Scientist: The target is a DUF86 domain-containing protein from Chloroflexota.

Target sequence: MPGRDWRFRLDHIVEAIDYILGYTQGLTFEQFCQNSMAVHATIHNFEIVGEAARNVPQALKDQHPEVPWQDMIDMRNVVAHHYFGIELTIIWRTIQNNLPPLAIQIRDILDSHDDV

Starting minibinder: SIKEEVKERLKILLKYVKNFTGDKELIELVLESMIKYYAEEMPELEDEEIYNDLEEIVEEVAEEIGFSESEIEHWLKVFEEKFIKYLNQ

In silico complex, binder last:
Amino acid sequence: MPGRDWRFRLDHIVEAIDYILGYTQGLTFEQFCQNSMAVHATIHNFEIVGEAARNVPQALKDQHPEVPWQDMIDMRNVVAHHYFGIELTIIWRTIQNNLPPLAIQIRDILDSHDDV
Amino acid sequence: SIKEEVKERLKILLKYVKNFTGDKELIELVLESMIKYYAEEMPELEDEEIYNDLEEIVEEVAEEIGFSESEIEHWLKVFEEKFIKYLNQ
């Protein structure tokens, strides 16, 4: 019943991250900011990551405390209404520095549980 | 109030940057942007009042999100440097 339902949630996280990385590949920060379609698609996929992470069973999250589950859920708070005017800079750095290793972590979970 | 809103937004941004990104340069940019925003939204305040409000906010937020005493001292020094830079513009 709660067995492998979590897999499609992790698949959704990886898929959303891959979309973001694809939308931003080859762009500079300035090009990203000027590309409203890439910005909006990126923000939408951050929300998908957060929703999928929220629905991962707590038992699985407890098995993998190295993954920043709550920070993934809270990503959308950064892109909410504009305070200080620095949101795109934060988003861009998250994409460049944090999303690739996160995707690897989530894929490792998927791979490790295939044997169980 | 604007002061309460700035404190809440700073907490969200610094927690995200500290815990998820680990990007200390981004903390500096957040502090710079906060100073400009608060000064623009509170034109009735003198520079000393702006400084005191924001220093209090930075210290309280840094403590709440779990910076050590030495980290709090460091970021308060960075805040002061950014505030002086803002005044000289």

Colleague: The structures and binding outcomes we discuss are all computed predictions, not measurements.

Scientist: In the first trial, do the binder mutations Glu25Gln and Ser33Met strengthen predicted binding?

Colleague: No, predicted binding gets weaker. In the binder's second helix, Gln25 gives up the salt bridge to target Arg93, and Met33 keeps target Ile86 but leaves Phe84. Either could be responsible. The starting design remains the parent, our best so far.

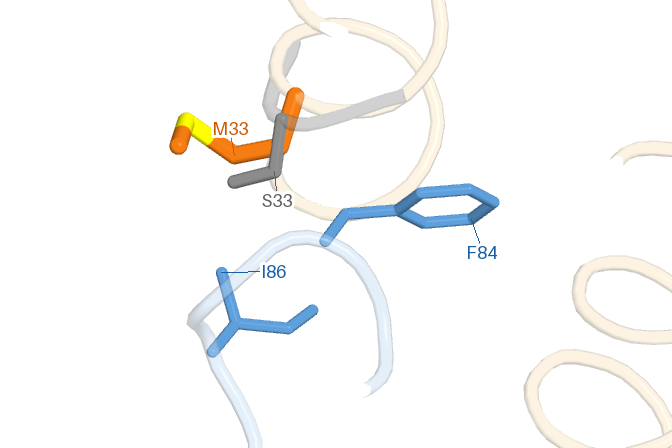
Ser33Met beside target Phe84 and Ile86, with the old side chain gray, the new one orange and target residues blue. Each close-up shows one of several predicted models, with close polar atoms joined by dashes; the text goes by what most predictions agree on, which may be fewer bonds.

Scientist: Do Leu10Tyr and Ser33Tyr together reduce predicted affinity?

Colleague: No, it seems steady. Tyr10, in the first helix, meets target Phe84 more fully, and Tyr33 adds target Gly85. Losses elsewhere, including binder Glu25's salt bridge, may offset that. The parent stays.

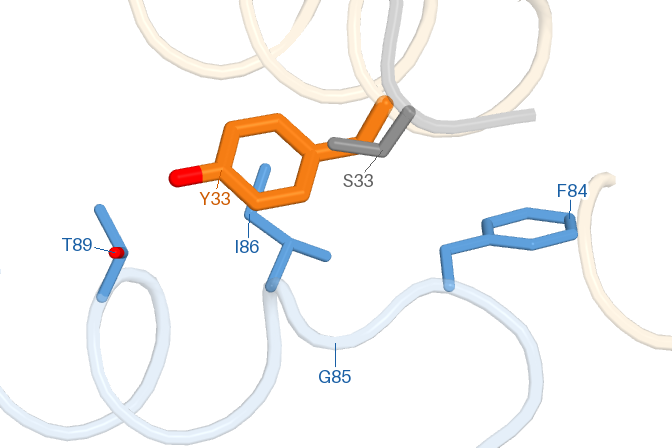
Ser33Tyr with target Phe84, Gly85, Ile86 and Thr89.

Scientist: Weaker or stronger in the model: the binder with Phe20Tyr?

Colleague: Neither, so Phe20 stays. Both rings, late in the first helix, lie against target Pro68, Asp71, Met75 and Asn98, though tyrosine loses Thr94. The added hydroxyl finds no hydrogen-bond partner on the target.

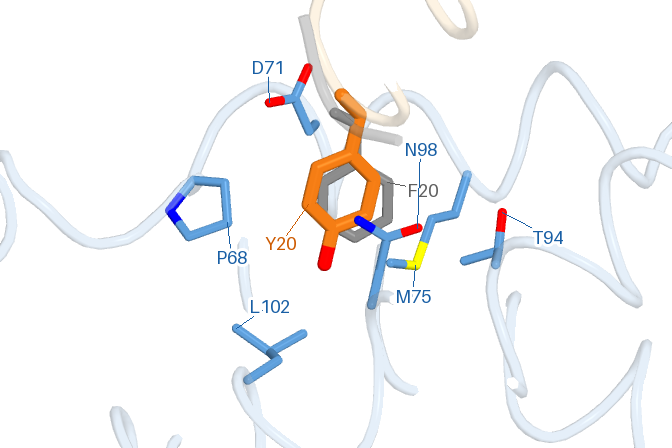
Phe20Tyr among target Pro68, Asp71, Met75, Thr94 and Asn98.

Scientist: Does Leu29Phe tighten or loosen the modelled complex?

Colleague: It loosens it, and we keep leucine. The ring retains target Ile86 and adds Thr89, so the contacts don't explain the decline. Touching more of the target need not mean fitting it better.

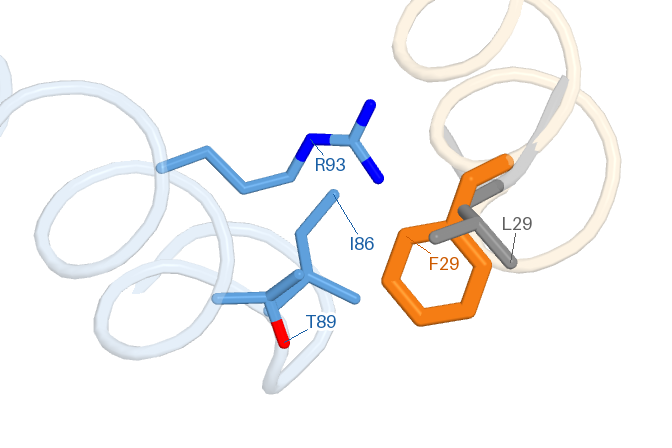
Leu29Phe near target Ile86, Thr89 and Arg93.

Scientist: Does Glu5Met raise, lower or preserve predicted binding?

Colleague: It raises it, giving a new parent. Glu5, early in the first helix, has no lasting target contact, whereas methionine rests against target Tyr83. Binder Arg9 also gains a hydrogen bond to target Val78's backbone and a salt bridge to Glu87. A flexible nonpolar chain suits an aromatic ring, and may help seat the helix.

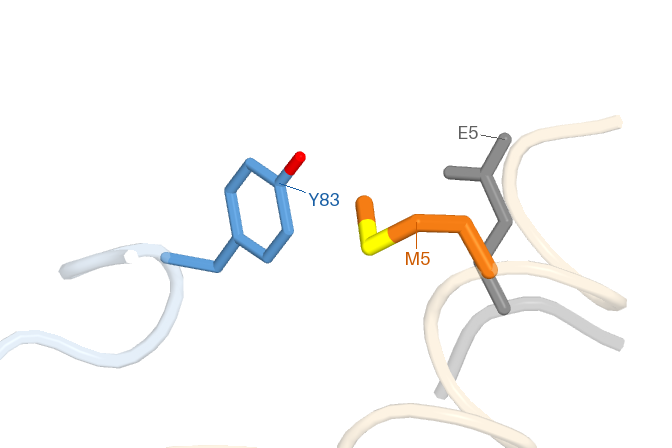
Glu5Met beside target Tyr83.

Scientist: Is predicted binding gained or reduced with Ile12Glu?

Colleague: Neither, and the parent stands. Glutamate touches target Asn77 as isoleucine does, while binder Lys15 gains a salt bridge to target Asp74. This first-helix position apparently needn't be nonpolar.

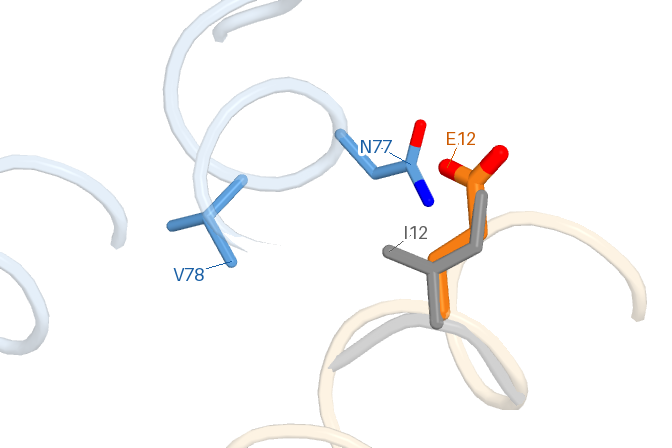
Ile12Glu with target Asn77 and Val78.

Scientist: Does Arg9Leu strengthen the binder's modelled hold?

Colleague: No, the modelled hold gets weaker. Leucine still touches target His81, Tyr83 and Phe84, but cannot replace arginine's salt bridge to Glu87 or its hydrogen bonds to the backbone of Asn77, Val78 and His81. Arginine's charged tip probably anchors the helix where a target helix gives way to a loop. We keep it.

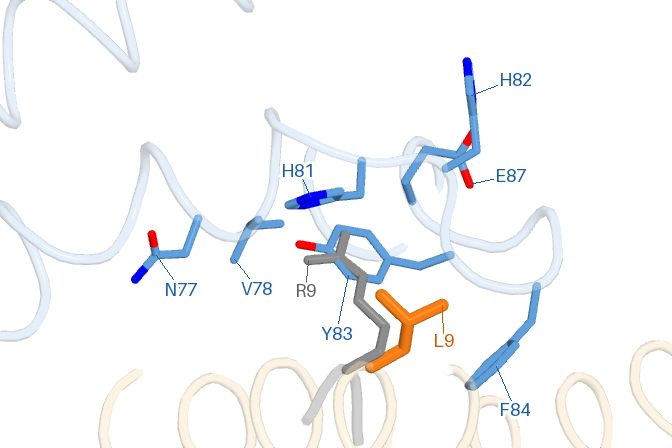
Arg9Leu amid target Asn77, Val78, His81, Tyr83, Phe84 and Glu87.

Scientist: Does Leu29Glu reduce predicted affinity?

Colleague: No, it seems steady. Position 29 trades its contact with target Ile86 for a salt bridge to Arg93, while binder Glu25 loses its own bridge to that arginine. It looks like an even exchange, and Leu29 stays.

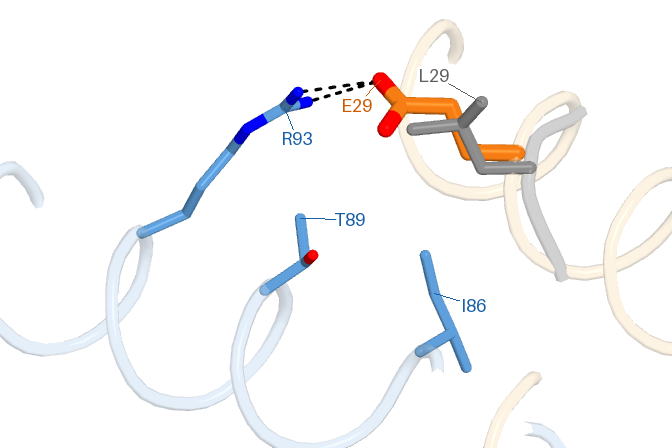
Leu29Glu near target Ile86, Thr89 and Arg93.

Scientist: Is Ser33Ala predicted to be weaker or stronger?

Colleague: Stronger, and it joins Met5 in the parent. Alanine keeps target Ile86, although both it and binder Val30 lose Phe84, so added contact isn't the reason. Alanine favors helices more than serine does, and removing a hydroxyl may suit this nonpolar patch.

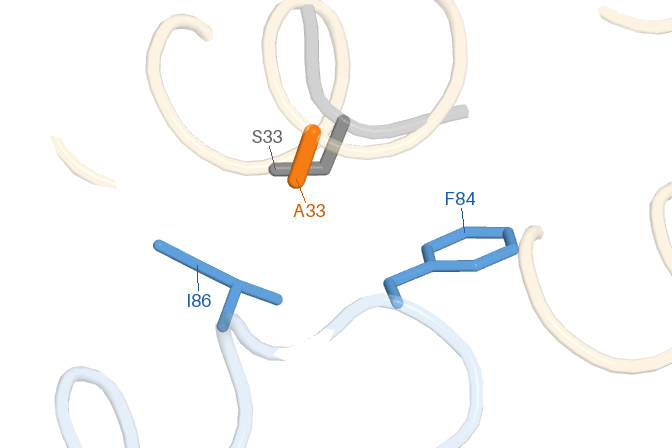
Ser33Ala beside target Phe84 and Ile86.

Scientist: On this parent, does Ile12Glu tighten or loosen the modelled complex?

Colleague: Neither, again. Isoleucine here touches target Asn77 and Val78, while glutamate only grazes Asn77, suggesting those contacts contribute little. Ile12 remains.

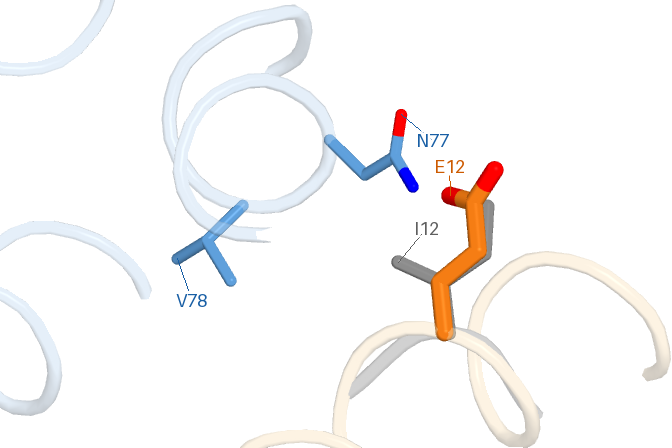
Ile12Glu beside target Asn77 and Val78.

Scientist: Does Ala33Leu raise, lower or preserve predicted binding?

Colleague: It lowers it sharply, so alanine stays. Leucine still meets target Ile86, but the first helix's contacts change: binder Met5 leaves target Tyr83, and Arg9 loses its hydrogen bonds to the target backbone at Asn77 and Val78, gaining one at His82. Leucine's branched shape may disturb how the binder sits.

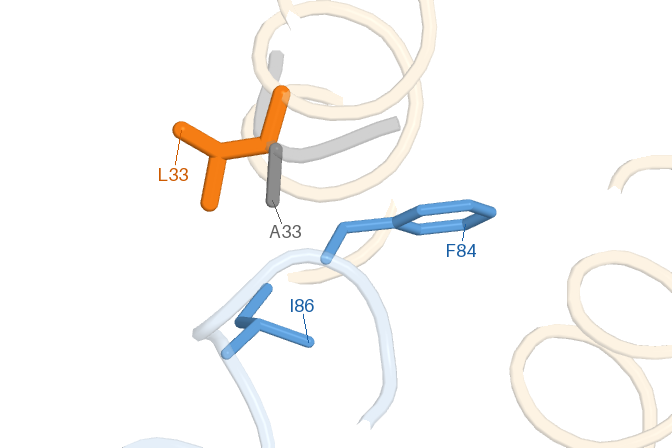
Ala33Leu with target Phe84 and Ile86.

Scientist: Is predicted binding gained or reduced with Tyr16Phe and Met34Val?

Colleague: Gained, and both enter the parent. Phe16, in the first helix, keeps target Met75, Val78 and Ile90, and replaces a hydrogen bond to Thr94 with plain contact. Val34, in the second, touches target Phe84 as methionine does. A ring without a hydroxyl may suit the largely nonpolar site, but we can't separate the two mutations' effects.

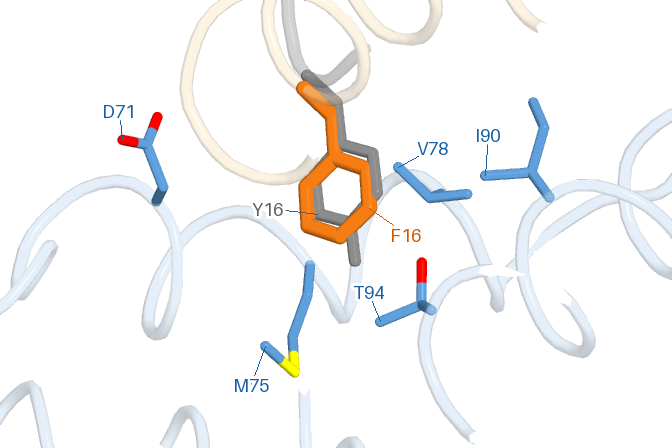
Tyr16Phe against target Met75, Val78, Ile90 and Thr94.

Scientist: Does Phe20Leu strengthen predicted binding?

Colleague: No, predicted binding gets weaker. Phenylalanine now spans target Pro68, Asp71, Met72, Met75, Thr94, Asn98 and Leu102, while leucine reaches only Pro68 and Asp71. Since tyrosine is tolerated, this site seems to need a large ring. Phe20 stays.

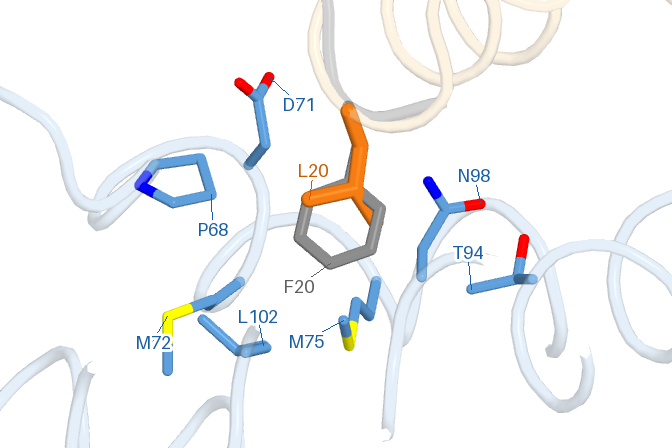
Phe20Leu among target Pro68, Asp71, Met72, Met75, Thr94, Asn98 and Leu102.

Scientist: Does Ile12Lys reduce predicted affinity?

Colleague: Yes, it seems to decrease, so we keep isoleucine. Lysine retains target Asn77 but loses Val78, and binder Met5 and Arg9 are disturbed as with Ala33Leu. Glutamate also lacks the Val78 contact without harm, so the likelier problem is a positive charge one helical turn from Arg9.

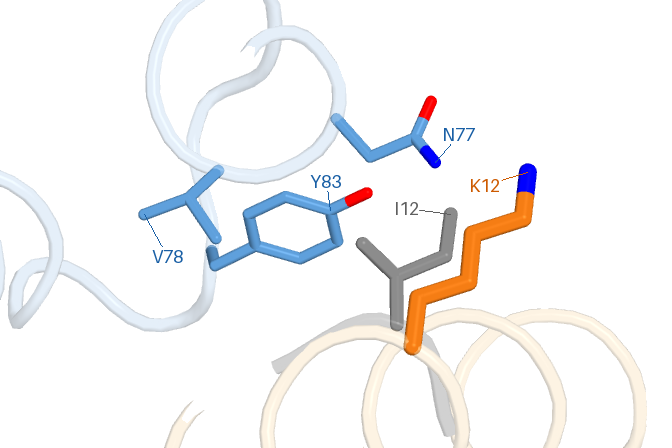
Ile12Lys near target Asn77, Val78 and Tyr83.

Scientist: Weaker or stronger in the model with Glu25Pro?

Colleague: Neither, and the parent is unchanged. The salt bridge to target Arg93 goes, apparently at little cost, perhaps because Asp23 in the binder's loop also pairs with that arginine. Proline is often tolerated near a helix's start, as here.

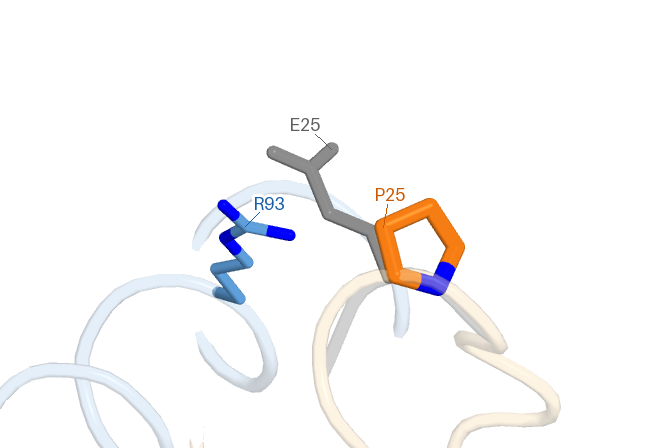
Glu25Pro beside target Arg93.

Scientist: Does Met5Ala tighten or loosen the modelled complex?

Colleague: It loosens it, so Met5 stays. Alanine doesn't reach target Tyr83, and binder Ile12, Phe16 and Leu29 also lose contacts. That suggests methionine helps through its nonpolar reach, beyond simply removing the original charge.

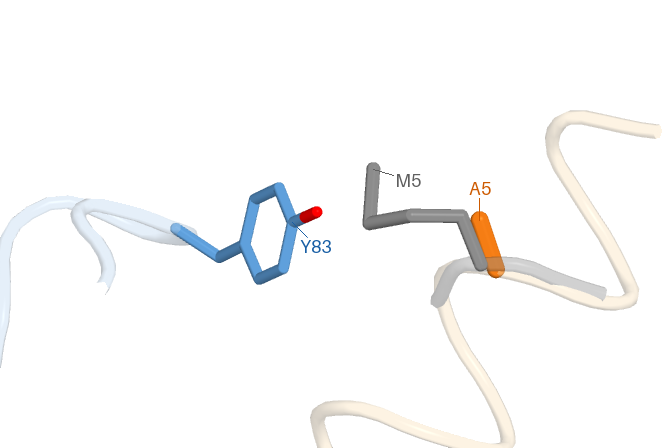
Met5Ala beside target Tyr83.

Scientist: Does Ala33Phe raise, lower or preserve predicted binding?

Colleague: It preserves it, and we keep alanine. The ring adds target Phe84 and Gly85 to Ile86. So bulk alone can't explain leucine's result: a flat ring may lie along this loop in a way a branched chain cannot.

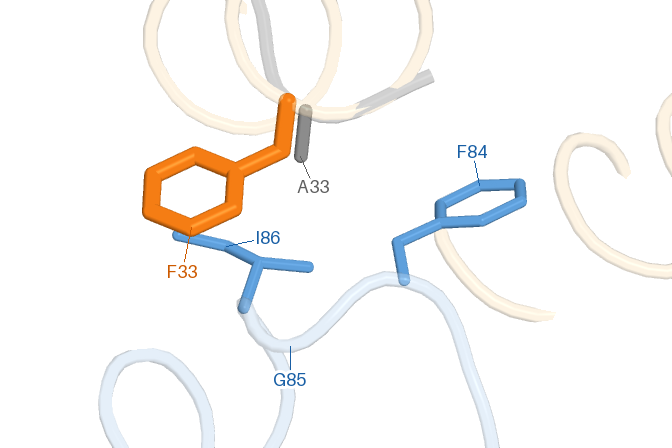
Ala33Phe against target Phe84, Gly85 and Ile86.

Scientist: Is predicted binding gained or reduced with Arg9Tyr and Leu26Gln?

Colleague: Greatly reduced, so neither is kept. Tyr9 hydrogen-bonds to target Glu87 and His81's backbone, but lacks the salt bridge and the backbone bonds to Asn77 and Val78. Gln26 still touches target Ile90 and Arg93, placing a polar group where leucine offers a nonpolar one. Binder Val6 and Leu10 also leave target Phe84. Arg9Leu makes losing arginine a suspect, but both mutations may contribute.

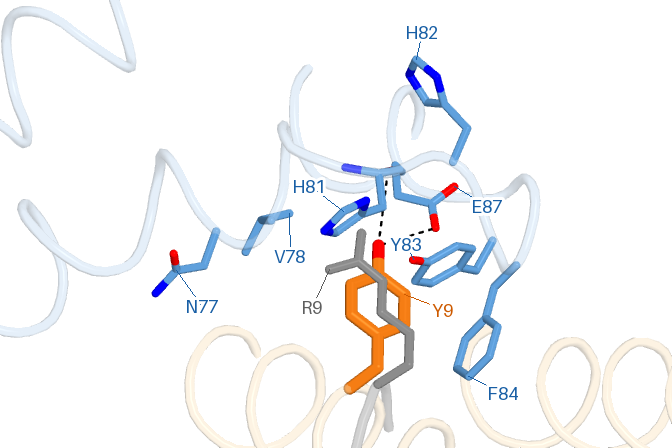
Arg9Tyr amid target Asn77, Val78, His81, Tyr83, Phe84 and Glu87.

Scientist: Which design is best overall?

Colleague: The one carrying Glu5Met, Tyr16Phe, Ser33Ala and Met34Val. It is predicted to bind far better than the start, with a confidently modelled interface.

Final sequence: SIKEMVKERLKILLKFVKNFTGDKELIELVLEAVIKYYAEEMPELEDEEIYNDLEEIVEEVAEEIGFSESEIEHWLKVFEEKFIKYLNQ

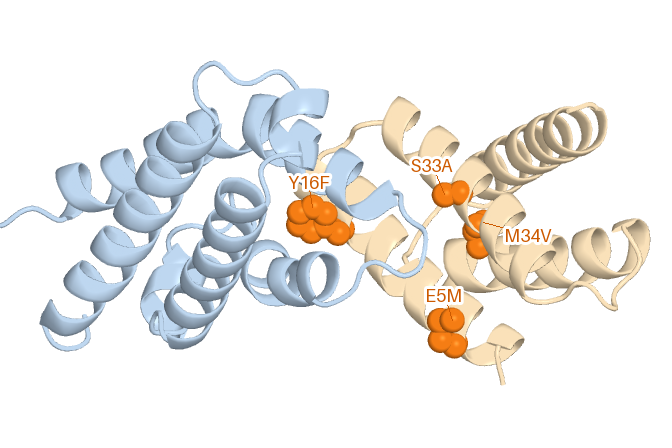
The final complex, target pale blue and binder pale orange, with side chains that differ from the start as orange spheres.

Scientist: What does this target want from a binder?

Colleague: The predictions favor three features on the binder's first helix: a long nonpolar chain at position 5 for target Tyr83, arginine at 9 for Glu87 and the nearby target backbone, and an aromatic ring at 20 for the site around Met75. Nonpolar binder residues, including Leu13, Phe16, Leu26 and Val34, cover target Val78, Phe84 and Ile90, though Phe16 and Val34 are supported only as a pair. Beside target Ile86, alanine is favored at binder position 33, and phenylalanine does about as well.

The acid at binder position 25 looks optional, and glutamate is tolerated at 12 and 29. The predictions argue against replacing Arg9, shortening Met5 or Phe20, or placing lysine at 12, phenylalanine at 29 or leucine at 33.